Target, an Lrp/AsnC family transcriptional regulator: MLNIYYRGYILIRLKAIGTEWKVVEKLTNLKSTEPDEDWKITYATPIYGGWDVIVECSFSKLRDIDKIVTYCRVDKDLSQWIEETTTLMGSKNDYPR

Starting minibinder, 63 residues: RSNTTYVDEPRAAAMLLRAFLEDSGDPSVEAIIDRFLRRHAEGEIPVYEFLYRGEPHTIILLN

Predicted starting complex, target first:
């Protein structure tokens, strides 16, 4: 197997209602700036009830999802909007990119 | 904090089910998703109830 891709999901709880689409837009536009990194956001959308946004990610190294979670914590806008995140991981290593 | 999640799009429902079921190692993930989405396509509001790490969760796909 020459290419390994994992799939991960980030559930996001916001501090207040009303910023769901701002969070989705900012995360959907998130890109790696390193030429040797191979991760991206594949989908993000508002949801309702116990969580406010779900994010799907593709990444070639298991640690790459930590970079996305860290961005949520440290970005000046996202850190003001996001109360909590929970990460869930797909069970395969051969997902499409 | 609620463990009930509503979605209004089939893709979001599939993603939520996959997230929880694959993280839990459920071997029936794709069959569960397929049945859930088929019921919705037939005009139902499907509800999936499950235990995740010992807590009850509910996913509901609205019309």

The site comprised a sheet face bearing target Y9, L11, Y43, I54, E56 and L88, bordered by loops around I47–W51 and M89–Y95. The binder's first helix lay on this face, and its first strand paired with the backbone of target Y48 and G50. All structures and binding outcomes described here were computed, not measured.

## Variant 1

With Y6E+E9R, predicted binding weakened. Binder E6 kept the strand's backbone hydrogen bond to target Y48 but lost the ring's packing against it, a plausible cost. Binder loop position 9 remained peripheral, and the starting design stayed the current lead.

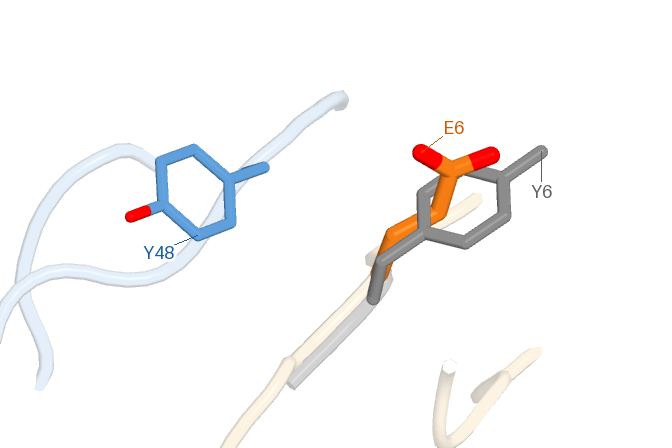
Y6E beside target Y48, with the old side chain gray, the new one orange and the target blue. These views use one predicted model apiece and draw its polar contacts as dashes; the discussion ignores those that don't recur across predictions.

## Variant 2

D23Q+Y52F amounted to a large predicted upgrade and became the current lead. Both positions still rested against target L88, although helix residue 23 lost its hydrogen bonds to target M89. Binder F20 gained contact with target W51. Removing a charge and a hydroxyl may have suited the nonpolar leucine, but neither mutation was tested alone.

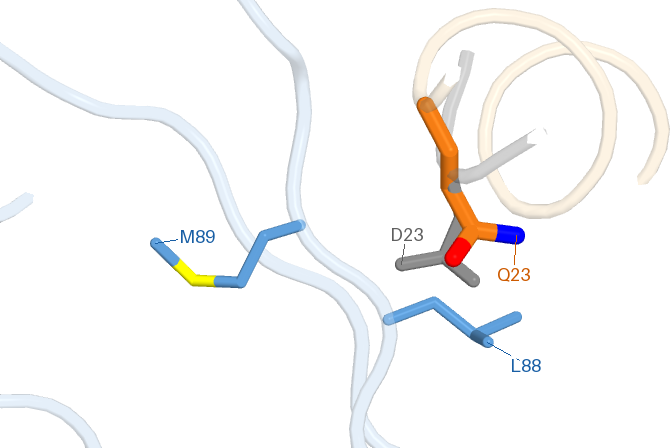
D23Q beside target L88 and M89.

## Variant 3

The net result of R11F+E22Q was poorer predicted binding. In the first helix, F11 contacted target Y43 as arginine had. Binder Q22 lay against target M89 and G90, giving up hydrogen bonds to S91 and Y95, which may have contributed.

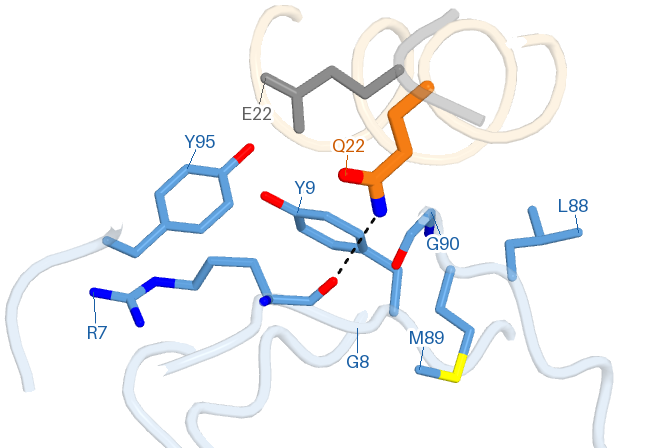
E22Q near target R7, M89, G90 and Y95.

## Variant 4

With T5F+R18D+F20W, modelled binding weakened sharply. Binder F5 covered more of the target's I47–W51 loop, and binder D18 gained hydrogen bonds. However, binder W20 lost target W51, and backbone pairing with target G50 shifted from binder T4 to S2. The larger rings may have disturbed the fit.

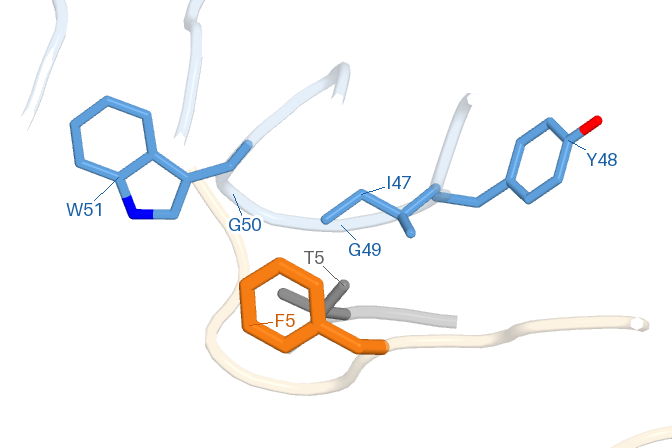
T5F along target residues I47 to W51.

## Variant 5

S2L+V7M+L16F represented a downgrade in predicted binding. Helix residue F16 reached additional nonpolar partners, target L11, I47 and W51, while binder M7 stayed on I47. Binder L2 found no stable partner, and neighboring R1 lost hydrogen bonds and a salt bridge to target D52, perhaps outweighing the added packing.

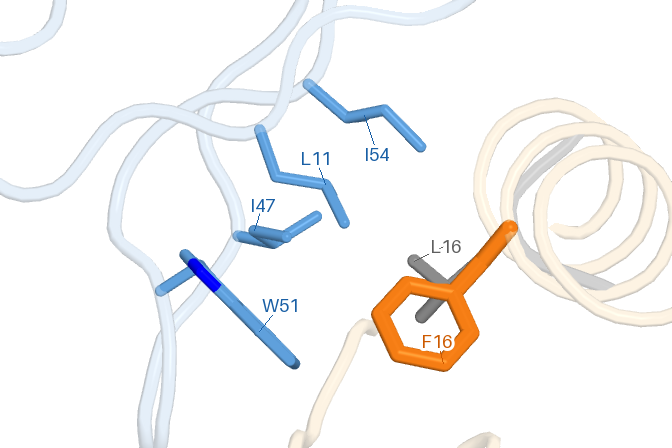
L16F among target L11, I47, W51 and I54.

## Variant 6

Overall, F20Y+Q23D gave poorer computed binding. In the helix, Y20 kept target L11 and L88 but lost W51, while D23 regained a hydrogen bond to the target M89 backbone. Binder R1 again lost polar contacts, so the cause could not be assigned to one position.

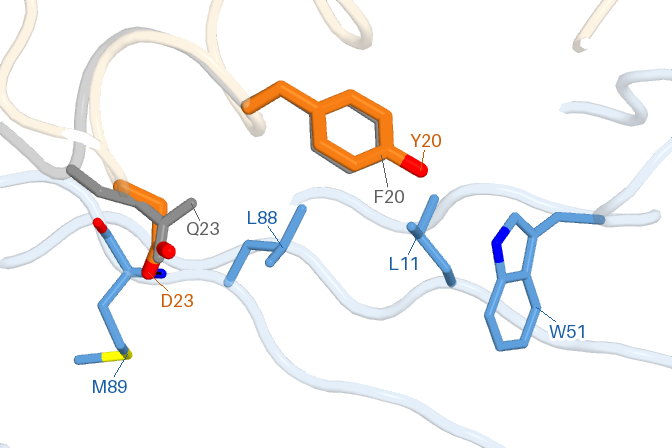
F20Y+Q23D beside target L11, W51, L88 and M89.

## Variant 7

With E22D+R53F, predicted binding fell steeply. The shorter binder D22 retained hydrogen bonds to target S91 and Y95 but no longer packed against the Y95 ring. Binder loop residue F53 had no stable target partner. Reduced reach may have mattered, although these small changes hardly explained the size of the drop.

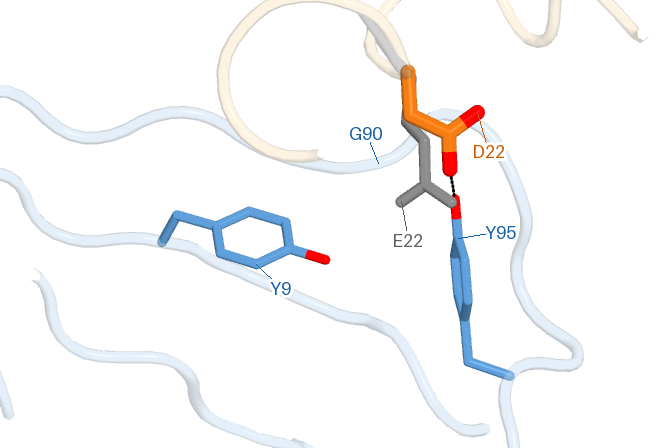
E22D near target Y9, G90 and Y95.

## Variant 8

T5I+E9D+F20Y was a predicted upgrade and became the current lead. Strand residue I5 contacted target W51 as well as I47, plausibly suiting both better than polar threonine and offsetting the W51 contact lost at binder Y20. Binder D9 hydrogen-bonded to target Y43, and binder R11 gained a salt bridge to target E56. The individual contributions were not separated.

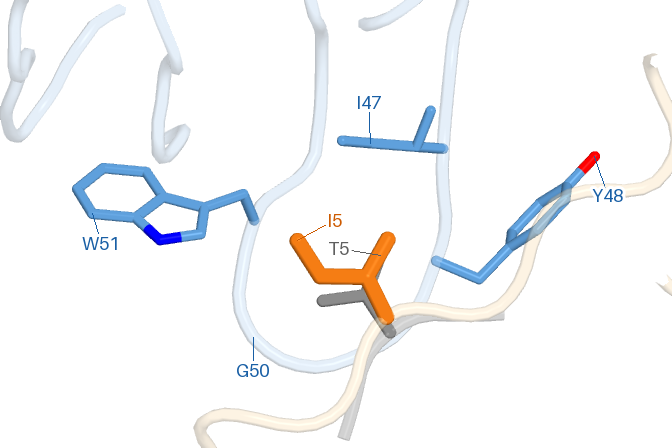
T5I beside target I47, Y48, G50 and W51.

## Variant 9

On balance, Q23D+E42R+E49S gave poorer predicted binding. Binder Q23 had packed against target L88 and bonded to the M89 backbone, whereas D23 only grazed them. Binder positions 42 and 49 lay away from the interface, although their charge changes could have acted indirectly.

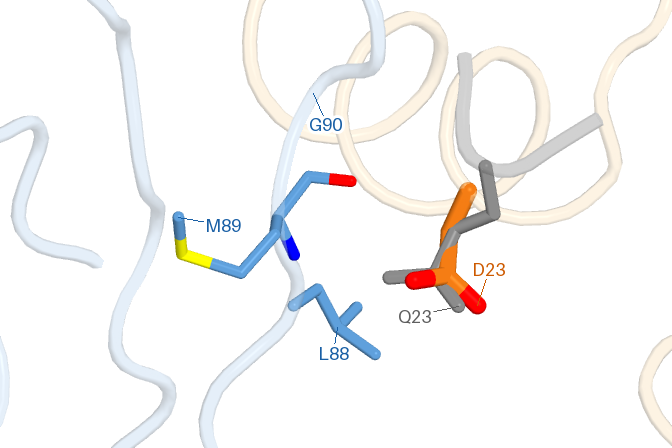
Q23D near target L88, M89 and G90.

## Variant 10

With V7T+F36V, modelled binding improved, and both mutations were carried forward. Strand residue T7 largely withdrew from target I47, and position 36, in the binder's second helix, had no stable target contact before or after. Binder R1 gained a salt bridge to target E84, but contacts at the mutated positions did not explain the gain.

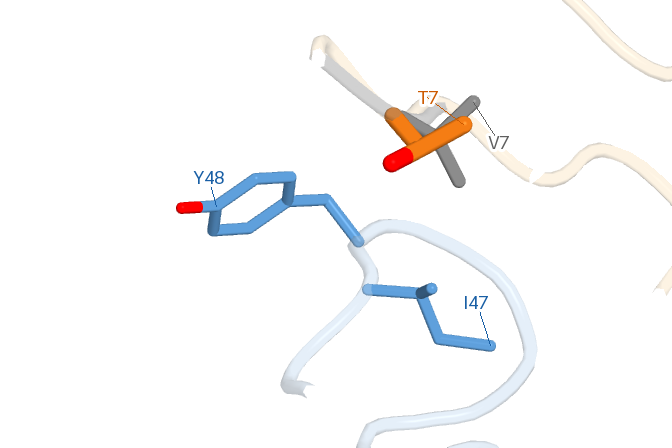
V7T beside target I47 and Y48.

## Variant 11

M15V+A41G was about neutral for predicted binding and was not adopted. The smaller helix residue V15 kept target Y9, Y43 and I54 while losing E56, suggesting that a compact nonpolar side chain could supply the main packing. Binder position 41 remained outside the interface.

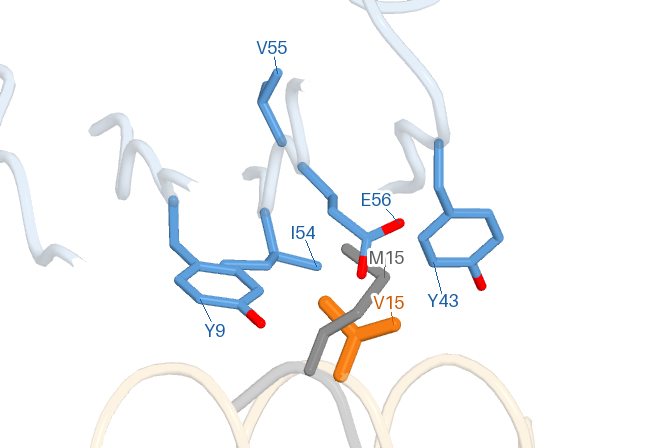
M15V among target Y9, Y43, I54 and E56.

## Variant 12

The outcome for Y6D+R11Q+M15F was much poorer computed binding. Binder D6 preserved strand pairing, but neutral Q11 lost the salt bridge to target E56 and the hydrogen bond to the T42 backbone. Binder F15 lost target I54, possibly because a rigid ring fitted less well than methionine or valine.

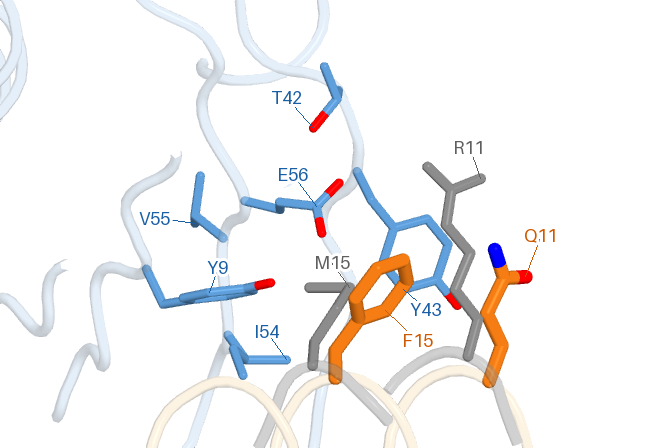
M15F+R11Q near target Y9, T42, Y43, I54 and E56.

## Variant 13

With D9H+R18G+E22I, predicted binding weakened greatly. Binder H9 and I22 lacked the earlier hydrogen bonds to target Y43 and Y95, respectively, and binder G18 had no side chain to rest on target Y9. Glycine may also have loosened the helix. New packing by I22 apparently did not compensate.

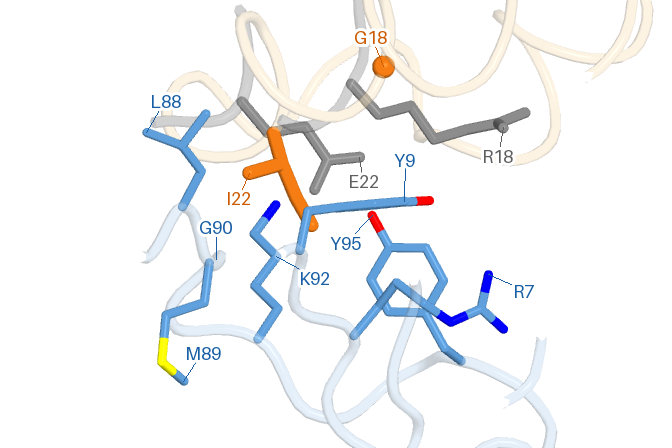
E22I+R18G near target R7, Y9, M89, G90 and Y95.

## Variant 14

Y6R+A19I amounted to a large predicted downgrade. Binder R6 still engaged target Y48, and binder I19 still touched target Y9 and L88. However, binder R18, Y20 and F52 each lost packing against the sheet, suggesting that extra bulk at position 19 displaced its neighbors.

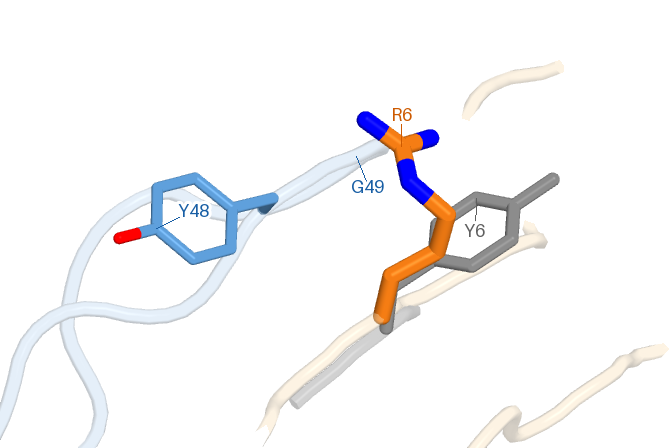
Y6R beside target Y48 and G49.

## Variant 15

Taken together, A12G+M15E+F52Y gave far poorer predicted binding. The complex could not be modelled reliably, leaving the new contacts unknown. Binder M15 had sat against target Y9, Y43, I54 and E56, so glutamate might have buried a charge beside another acid, while G12 might have destabilized the helix.

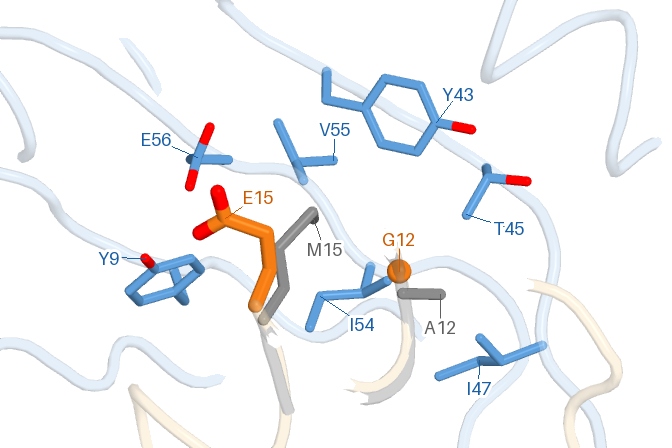
M15E+A12G, superimposed on the current lead's pose, near target Y9, Y43, I47, I54 and E56.

## Variant 16

With M15W+A19V+Y20W, expected binding dropped sharply, and no reliable binding orientation emerged. All three mutations enlarged helix residues that had faced the target sheet around Y9, L11, I54 and L88. Crowding was a plausible but unconfirmed cause.

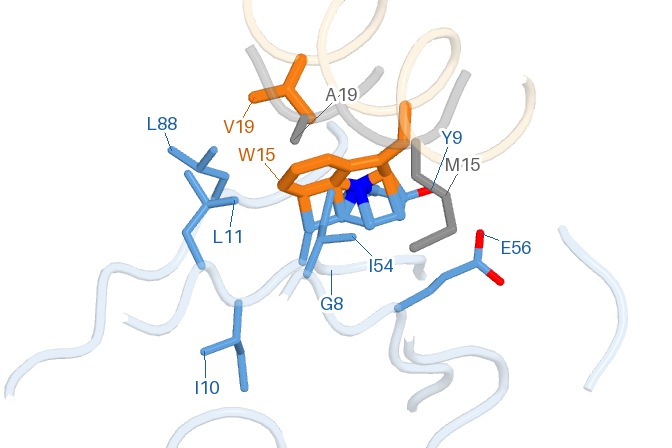
M15W+A19V near target Y9, L11, I54, E56 and L88.

## Variant 17

Q23D+A31R+N63Q was roughly neutral for predicted binding and was not retained. Binder D23 kept target L88 and hydrogen-bonded to the M89 backbone, while binder R31 and Q63 stayed clear of the interface. Aspartate at position 23 therefore appeared tolerable in some contexts.

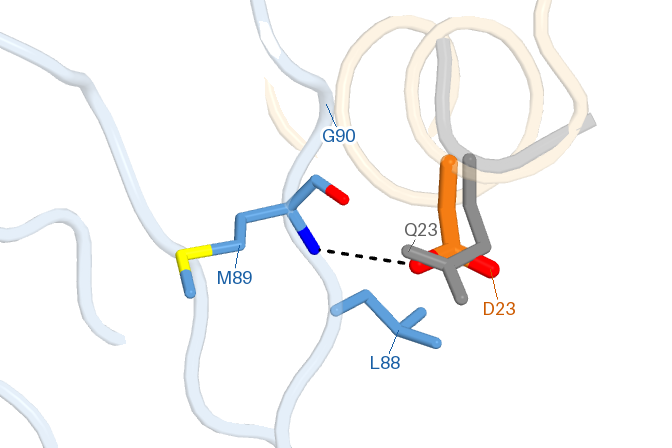
Q23D beside target L88, M89 and G90.

## Resulting design and target preferences

Variant 10 was the best overall, carrying T5I+V7T+E9D+F20Y+D23Q+F36V+Y52F. Its predicted binding far exceeded that of the starting design, and its interface was modelled with confidence.

Final sequence: RSNTIYTDDPRAAAMLLRAYLEQSGDPSVEAIIDRVLRRHAEGEIPVYEFLFRGEPHTIILLN

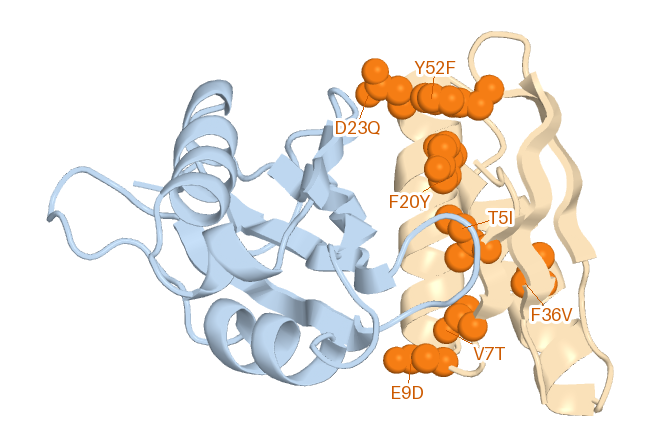
The final complex, with the target pale blue, the binder pale orange and side chains differing from the start as orange spheres.

The predictions favored a binder strand paired with target Y48 and G50, with nonpolar I5 against target I47 and W51 and aromatic Y6 against Y48. On the binder helix, they favored methionine or valine at 15, leucine at 16, small alanine at 19 and a single aromatic ring at 20. Binder F52 and Q23 covered target L88. Around this core, charged binder residues D9, R11 and E22 engaged target Y43, E56 and Y95, respectively.

Because mutations were always combined, single-position preferences remained inferences. Within that limit, the predictions argued against enlarging the helix residues facing the sheet, placing an acid at binder position 15, or replacing binder Y6, R11 or E22, even when new contacts appeared.